# Substitutions in a minibinder against a Chitinophagaceae redoxin domain-containing protein

The target was a redoxin domain-containing protein from Chitinophagaceae.

Target sequence: MQKLSLLLIASLVFSFSYAQPAVGANAKEISLPNAAGKTISLSSLKGKMVLIDFWASWCGPCRRTVPSLKKIYSAYHSKGFEVYSISLDNDANDWKLAMKEDKISWPSVLDIKGDYAGPWEVNFIPNTFLLDTKGKILAINPSHQELEKMLKDGLK

Starting binder sequence: EEEDLNSARRFMRYYFERYKNKKGFKESFQYFMREQEKRLGKEALLRVVLELDEEFREYFIKNYLLA

Here is the predicted structure of the unmutated complex.
């Protein structure tokens, strides 16, 4: 009974965990071009705690979070925090203008083909995923207060 | 609030345009719209959908409201 129940639970967890990004899972690879056309892969940021940030230039709520995120970035970047910013814009010029207006300096890439929002179950924006230094998802859509606490705890 | 609804409307348009021709879209759309309804509430969702184009509205009526 117990052995059979454990096998059934493990089988169900395996099936569901592979199909969706979840806390505790390893983040799937993302490889997208930055404004200069250079591909930046998510895996190139391993060793740092990474906030993946799905946004768009036309997303007011996204743009409104930028000042607070810039303060956190300033405080934790040198300690091993990075942002991997993924734009869903259809027009690269809108994306580049928004980055200039908001003075965004963290790694920023464009998903012009729309390859990643669906597989990552991004059903709204802003939508964020915090990774540990090994690329495991620690939190989905943490508040900036929660983000700061996790950075303190994880970046001694 | 109005800015949040505008962002939701533009994301719904983005989602529909990107995925409407993918296999299994009907079920994906129903799931997506349920998630929007949970976030916005029914009245706000309907208000946003009325501002989307005719193709979106017709699909929503057929496959979400009447399904």
């Amino acid at each position: 009974m117990q052995k059979l129940s454990l096998l059934l639970i493990a089988s169900l967890v395996f099936s569901f965990s592979y199909a969706q990004p979840a806390v505790g899972a390893n983040a799937k690879e993302i490889s997208l071009p930055n404004a200069a056309g250079k591909t930046i892969s998510l895996s190139s940021l391993k060793g740092k705690m990474v906030l993946i940030d799905f946004w768009a230039s036309w997303c007011g709520p996204c743009r409104r979070t930028v000042p607070s995120l810039k303060k956190i970035y300033s405080a934790y970047h040198s300690k091993g925090f990075e942002v991997y910013s993924i734009s869903l814009d259809n027009d690269a010029n809108d994306w580049k203008l928004a980055m200039k207006e908001d003075k965004i300096s963290w790694p920023s890439v464009l998903d012009i083909k729309g390859d990643y929002a669906g597989p990552w179950e991004v059903n709204f924006i802003p939508n964020t995923f915090l990774l540990d230094t090994k690329g495991k998802i620690l939190a989905i859509n943490p508040s900036h207060q929660e983000l700061e606490k996790m950075l303190k705890d994880g970046l001694k | 609030e109005e800015e949040d609804l505008n962002s939701a409307r533009r994301f719904m348009r983005y989602y529909f345009e990107r995925y409407k021709n993918k296999k299994g879209f009907k079920e994906s759309f129903q799931y997506f719209m349920r998630e929007q309804e949970k976030r916005l509430g029914k009245e706000a969702l309907l208000r946003v959908v009325l501002e989307l184009d005719e193709e979106f509205r017709e699909y929503f009526i057929k496959n979400y409201l009447l399904a």

All structures here were computed, and every effect on binding is a judgment drawn from a model's rating of the predicted interface, not a measurement.

## Round 1: serine 7 to methionine, arginine 10 to alanine

On the binder's first helix, Ser7 rested against the target's Pro61, and Arg10 against its Trp58. Replacing both left predicted binding about the same, so the starting design remained the reference, the best design so far.

Met7 reached the target's Trp58 and Cys59 as well as Pro61, and Ala10 still touched Trp58. However, binder Asp4 lost its salt bridge to target Arg64, and binder Phe11 lost contact with Trp58. Gains and losses may have cancelled.

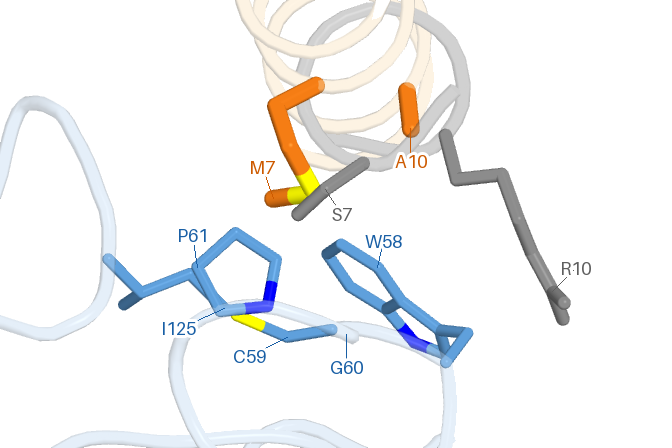
Serine 7 to methionine and arginine 10 to alanine near target Trp58, Cys59 and Pro61, with old side chains gray, new ones orange and target residues blue. Dashes in these pictures mark polar contacts in a single prediction; the text follows the consensus of the predictions, so the two can differ.

## Round 2: phenylalanine 32 to methionine

Phe32, on the binder's second helix, lay against the target's Asn123. Methionine was predicted to improve binding, and this design became the reference.

Met32 touched the same residue, so the contacts alone did not explain the gain. A flexible, unbranched side chain may fit beside this polar loop residue more easily than a rigid ring.

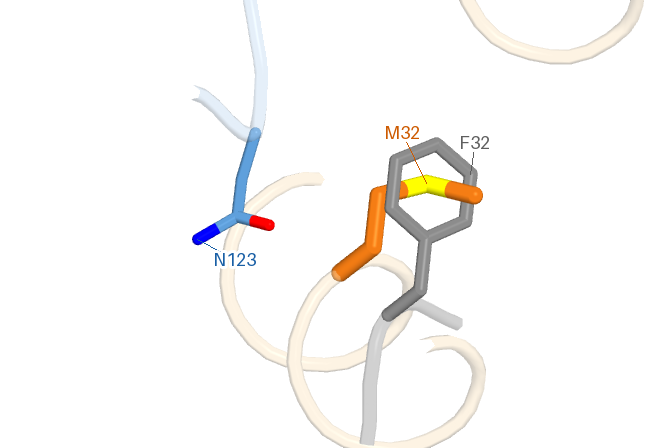
Phenylalanine 32 to methionine beside target Asn123.

## Round 3: asparagine 6 to aspartate, serine 28 to alanine

Neither Asn6 on the binder's first helix nor Ser28 on its second had a lasting contact with the target. The pair came out ahead in the prediction, and both substitutions were carried forward.

The new residues also stayed clear of the target, although binder Lys23 now met target Phe14. The benefit may have been indirect: alanine favors a helix more than serine does, and aspartate can be favorable near a helix's amino end. Neither was tested alone.

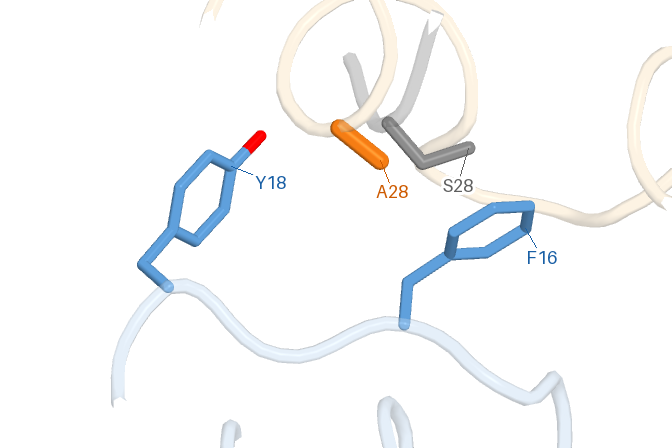
Serine 28 to alanine, with target Phe16 and Tyr18.

## Round 4: methionine 32 to serine, arginine 39 to isoleucine

Along the binder's second helix, Met32 touched the target's Asn123 and Arg39 its Phe124. The predicted effect was strongly negative, and the reference was kept.

Both new residues retained those partners, while binder Lys23 left target Phe14. Serine offers much less surface than methionine, and both it and the branched isoleucine favor helices less than the residues they replaced. Either could have contributed.

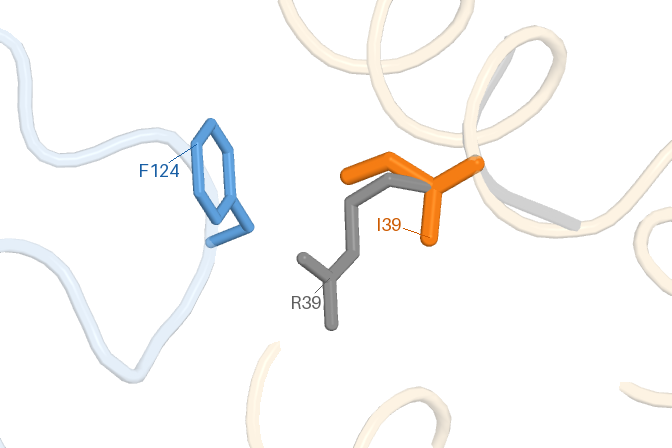
Arginine 39 to isoleucine beside target Phe124, with the old binder laid onto the new pose.

## Round 5: alanine 28 to valine, glutamate 35 to methionine

Both positions were on the binder's second helix, where Ala28 had no regular target partner and Glu35 lay against the target's Asn123 and Phe124. This variant was a much poorer predicted binder and was set aside.

Val28 stayed away from the target, Met35 only grazed Asn123, and the Lys23 contact again disappeared. Methionine cannot match a carboxylate as a partner for an asparagine amide, and valine may have strained the helix.

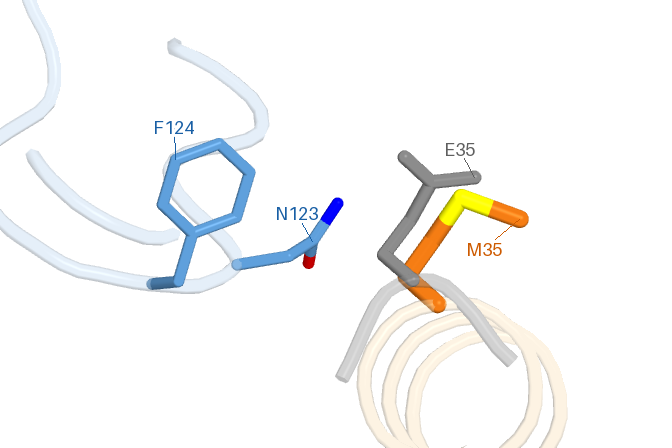
Glutamate 35 to methionine near target Asn123 and Phe124.

## Round 6: glutamate 3 to aspartate, tyrosine 19 to methionine

Glu3, early in the binder's first helix, touched the target's Gly60 and formed a salt bridge with its Arg64. Tyr19, at the far end, lay against target Gly118 and hydrogen bonded to the backbone of Gly114 and Gly118. Together the substitutions were predicted to impair binding, and the reference stood.

The shorter Asp3 held the salt bridge but no longer reached Gly60. Met19, lacking a hydroxyl, lost the hydrogen bonds and only brushed Gly118. Those bonds were a plausible cost, though the round did not separate the two changes.

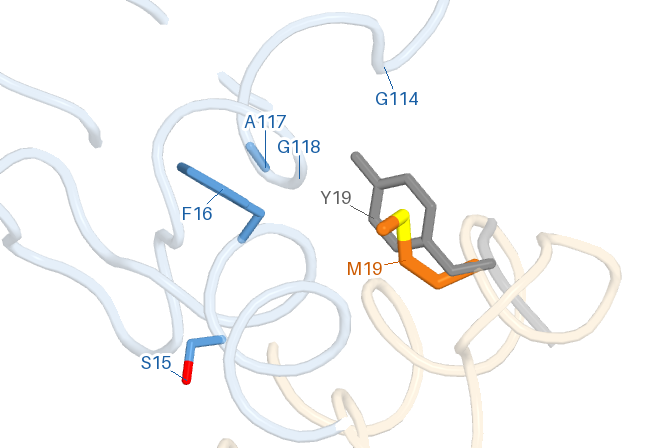
Tyrosine 19 to methionine near target Gly114, Ala117 and Gly118.

## Round 7: arginine 18 to proline, tyrosine 31 to glutamate

In the reference, Arg18 on the binder's first helix made only glancing contact with the target's Lys113 and Gly114. Tyr31 on the second helix rested on target Glu121. The design came out behind in the prediction and was dropped.

Pro18 had no stable contact, and neighboring Tyr19 lost its hold on target Gly118, perhaps because proline distorted the helix. Glu31 left Glu121 and just skimmed Asn123, as repulsion between like charges would suggest. A new hydrogen bond from binder Glu35 to Asn123 evidently did not compensate.

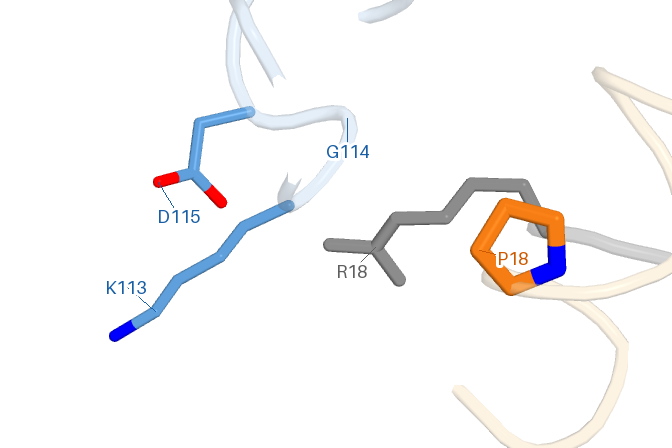
Arginine 18 to proline near target Lys113, Gly114 and Asp115.

## Round 8: tyrosine 19 to tryptophan

The binder's Tyr19, hydrogen bonded to the backbone of target Gly114 and Gly118, was this time replaced alone. Tryptophan gave a poorer predicted binder, so tyrosine stayed.

Trp19 lay against the target's Gly118 and Pro119 but made neither hydrogen bond. Like methionine, it supplied nonpolar surface without a hydroxyl. Glycines leave backbone groups exposed, and this site appeared to reward a well-placed polar tip more than a larger ring.

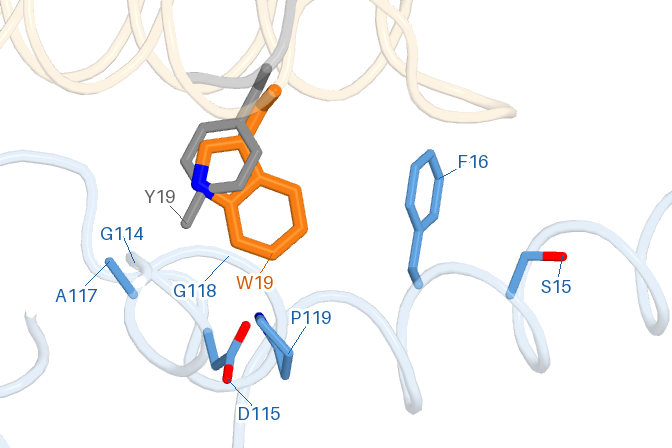
Tyrosine 19 to tryptophan near target Gly114, Gly118 and Pro119.

## Round 9: aspartate 4 to tyrosine, arginine 10 to tyrosine

On the binder's first helix, Asp4 touched the target's Pro61 and formed a salt bridge with Arg64, while Arg10 lay against Trp58. The two tyrosines were predicted to impair binding greatly and were not kept.

Tyr4 and Tyr10 still met Pro61 and Trp58, respectively, but the salt bridge was gone. That bridge had also vanished in round 1 with no net penalty, so its loss may not be the whole explanation. The added bulk may have fitted poorly too.

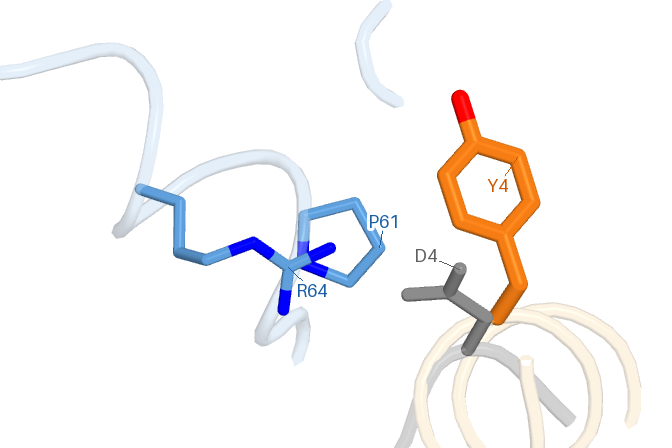
Aspartate 4 to tyrosine near target Pro61 and Arg64.

## Round 10: tyrosine 19 to tryptophan, glutamate 35 to leucine

The binder's Tyr19 bonded to the backbone of target Gly114 and Gly118, and its Glu35 touched target Asn123 and Phe124. This combination fell far behind in the prediction, leaving the reference in place.

Trp19 again traded its hydrogen bonds for contact with Pro119. Leu35 kept Asn123 but lost Phe124. Because tryptophan alone had cost less, leucine probably added to the penalty. Together with round 5, this suggested that position 35 suits a polar side chain better than a hydrophobic one.

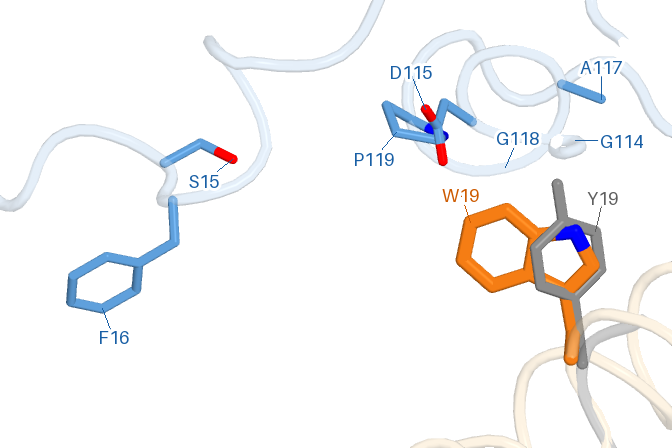
Tyrosine 19 to tryptophan, with target Phe16, Gly114, Gly118 and Pro119.

## Round 11: glutamate 3 to tyrosine, lysine 22 to leucine

The binder's Glu3 contacted the target's Gly60 and paired with Arg64. Lys22, in the loop between the binder's helices, had no consistent target contact. The predicted effect was large and negative, and neither substitution was retained.

Tyr3 lost the salt bridge and only brushed target Pro61, while Leu22 found no partner. Binder Ser7 exchanged its contact with Pro61 for a hydrogen bond to the Gly60 backbone. Removing an acid opposite Arg64 was a likely cost, though leucine in the loop may also have mattered.

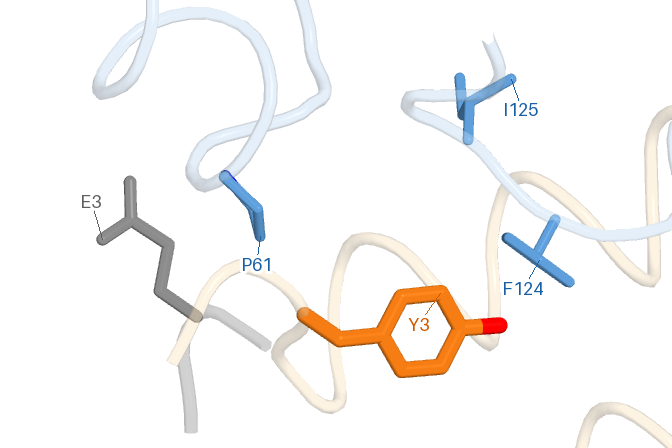
Glutamate 3 to tyrosine near target Pro61, with the old binder laid onto the new pose.

## Round 12: arginine 18 to asparagine, arginine 39 to tyrosine

The binder's Arg18 lightly touched target Lys113 and Gly114, and its Arg39 rested on target Phe124. The variant came out level in the prediction, and the reference did not change.

Asn18 made the same faint contacts, and Tyr39 lost Phe124, so neither arginine seemed essential. Binder Lys23 also parted from target Phe14. That contact had disappeared in most of the poorer variants, but its loss here suggested that it did not account for them.

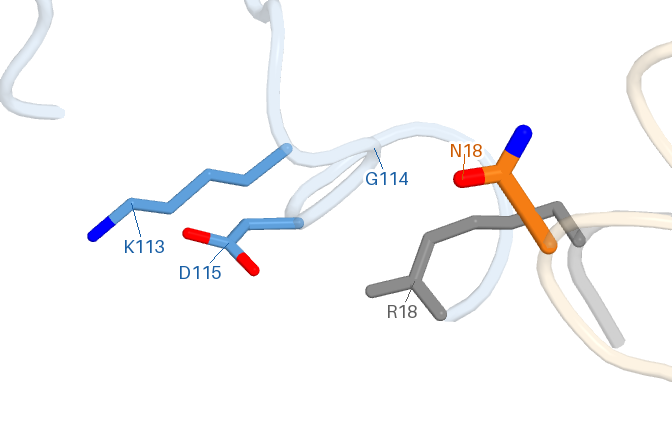
Arginine 18 to asparagine near target Lys113, Gly114 and Asp115.

## Round 13: glutamate 1 to aspartate, tyrosine 31 to lysine

Glu1, at the binder's amino terminus, had no persistent target contact, and Tyr31 lay against the target's Glu121. The result was a much better predicted binder and became the new reference.

Lys31 kept the contact with Glu121, added a salt bridge to it and hydrogen bonded to target Gln20. Binder Glu35 gained a hydrogen bond to target Asn123, while Asp1 only grazed target Arg64. Charge pairing at position 31 was the likelier source of the gain, and would fit the setback with glutamate in round 7, but it was not isolated.

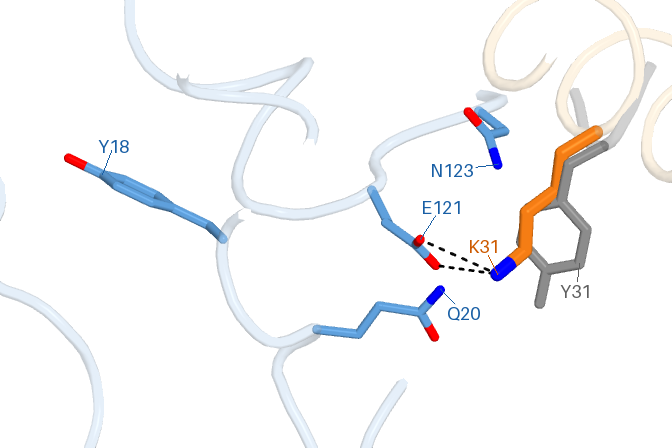
Tyrosine 31 to lysine near target Gln20, Glu121 and Asn123.

## Round 14: glutamate 3 to arginine, arginine 10 to phenylalanine

The binder's Glu3 touched target Gly60 and was paired with Arg64, and its Arg10 lay against target Trp58. These substitutions were predicted to impair binding severely and were discarded.

The binder shifted on the target. Arg3 hydrogen bonded to the Trp58 backbone and touched Gly60 and Pro61, and Phe10 met Trp58 and Leu88. Yet neither position 3 nor Asp4 now paired with Arg64, and binder Ser7 left Cys59 and Pro61. A positive charge facing Arg64 may have displaced the helix, possibly helped by the new ring. Fresh contacts did not guarantee a better prediction.

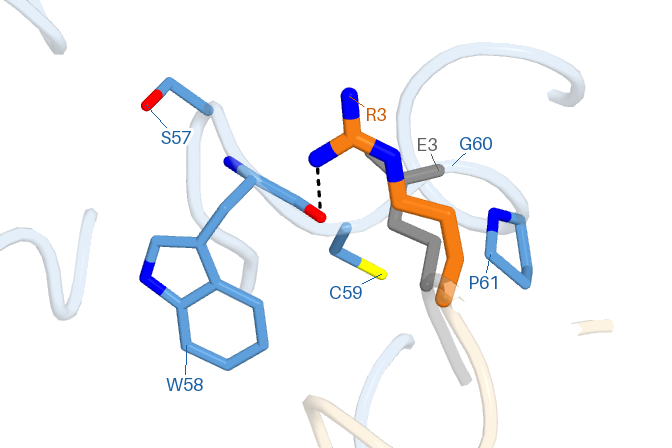
Glutamate 3 to arginine near target Trp58, Gly60 and Pro61, with the old binder laid onto the new pose.

## Round 15: arginine 18 to lysine, arginine 39 to glutamine

In the current reference, binder Arg18 hydrogen bonded to the target's Asn90 and the backbone of Ile112, and binder Arg39 touched target Phe124. The predicted effect was neutral, so both arginines remained.

Lys18 preserved the hydrogen bonds and also met Lys113 and Gly114, while Gln39 kept Phe124. Binder Lys31 and Glu35 lost their hydrogen bonds to target Gln20 and Asn123. Long polar side chains appeared to be adequate stand-ins at both substituted positions.

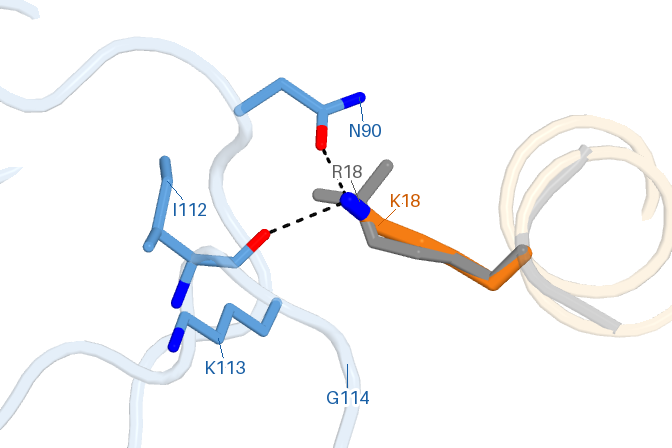
Arginine 18 to lysine near target Asn90, Ile112, Lys113 and Gly114.

## Round 16: phenylalanine 11 to tyrosine

Phe11, midway along the binder's first helix, sat in a largely hydrophobic pocket formed by the target's Trp58, Leu88, Val122, Asn123, Phe124 and Ile125. Tyrosine made little difference to predicted binding and was not adopted.

Tyr11 kept all these neighbors and added a hydrogen bond to the Val122 backbone, while binder Lys31 lost its bond to target Gln20. The new bond may only have repaid the cost of taking a hydroxyl out of water.

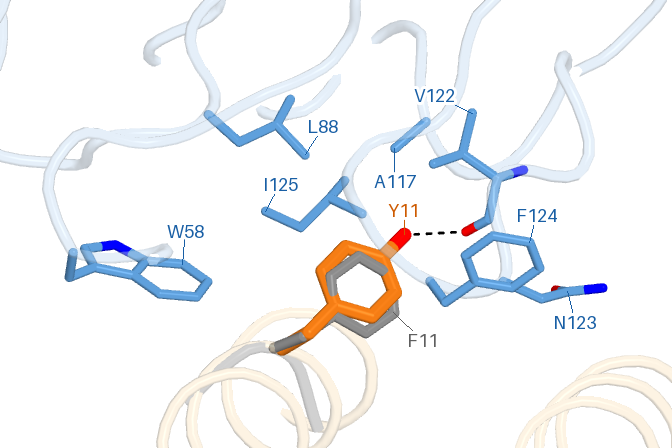
Phenylalanine 11 to tyrosine among target Trp58, Leu88, Val122, Phe124 and Ile125.

## Round 17: phenylalanine 11 to asparagine

The binder's Phe11, nestled between target Trp58, Leu88 and the stretch from Val122 to Ile125, was again replaced alone. Asparagine came out far behind in the prediction, and phenylalanine stayed.

The binder could no longer be placed reliably on the target, so no new contacts could be assigned. A small polar side chain would leave the pocket underfilled. Since tyrosine was tolerated, a large ring here probably anchored the interface.

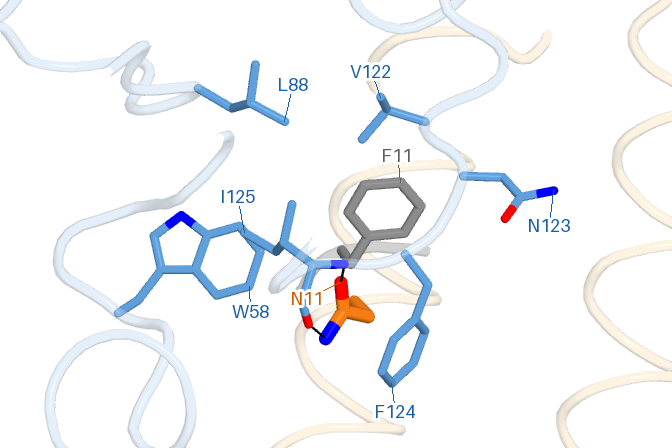
Phenylalanine 11 to asparagine, with target Trp58, Leu88, Val122, Phe124 and Ile125.

## Round 18: lysine 31 to arginine

The binder's Lys31 lay against target Glu121, formed a salt bridge with it and hydrogen bonded to target Gln20. Arginine left predicted binding essentially unchanged, and lysine was retained.

Arg31 preserved the contact and salt bridge with Glu121 but not the bond to Gln20. Binder Glu35 also lost its hydrogen bond to target Asn123, and binder Ser7 its contact with target Cys59. The positive charge therefore seemed to matter more than these surrounding details.

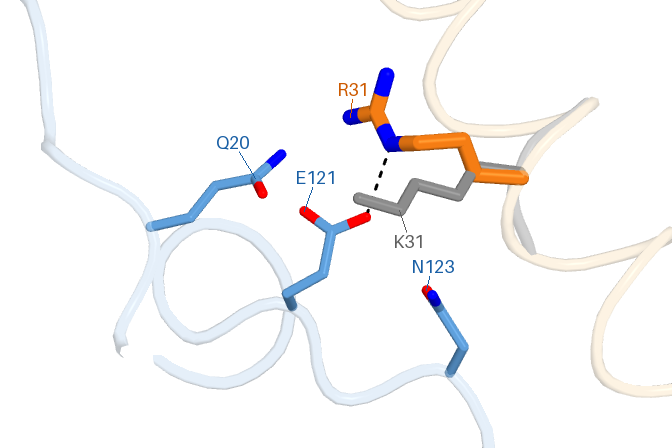
Lysine 31 to arginine near target Gln20, Glu121 and Asn123.

## The final design

The best design overall came from round 13. It carried glutamate 1 to aspartate, asparagine 6 to aspartate, serine 28 to alanine, tyrosine 31 to lysine and phenylalanine 32 to methionine. It was a far better predicted binder than the starting design, and its interface was modelled with confidence.

Final binder sequence: DEEDLDSARRFMRYYFERYKNKKGFKEAFQKMMREQEKRLGKEALLRVVLELDEEFREYFIKNYLLA

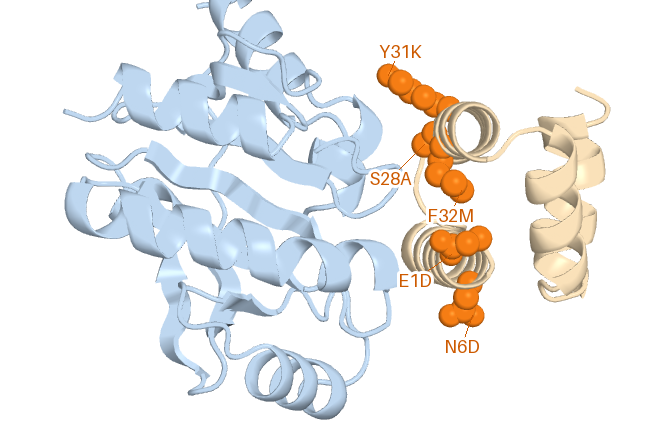
The final complex, with the target pale blue, the binder pale orange and the side chains that differ from the start as orange spheres.

## What this target wants from a binder

The predictions favored an aromatic anchor at binder position 11, either phenylalanine or tyrosine, in the pocket lined by the target's Trp58, Leu88 and Val122 to Ile125. They also favored tyrosine at binder position 19, bonding to the backbone of target Gly114 and Gly118, and methionine over phenylalanine at binder position 32, beside target Asn123.

Around these, the predictions favored complementary charges and polar partners: lysine or arginine at binder position 31 opposite target Glu121, acids at positions 3 and 4 opposite target Arg64, and glutamate at position 35 beside target Asn123. This evidence came mostly from paired substitutions and was less certain. Binder positions 18 and 39 accepted several polar replacements.

The clearest things to avoid were a small polar residue at binder position 11 and loss of the tyrosine at 19. Paired substitutions also argued against proline at 18, serine at 32, hydrophobic residues at 35, aromatic rings at 3, 4 or 10, and like charges facing the target's Arg64 or Glu121.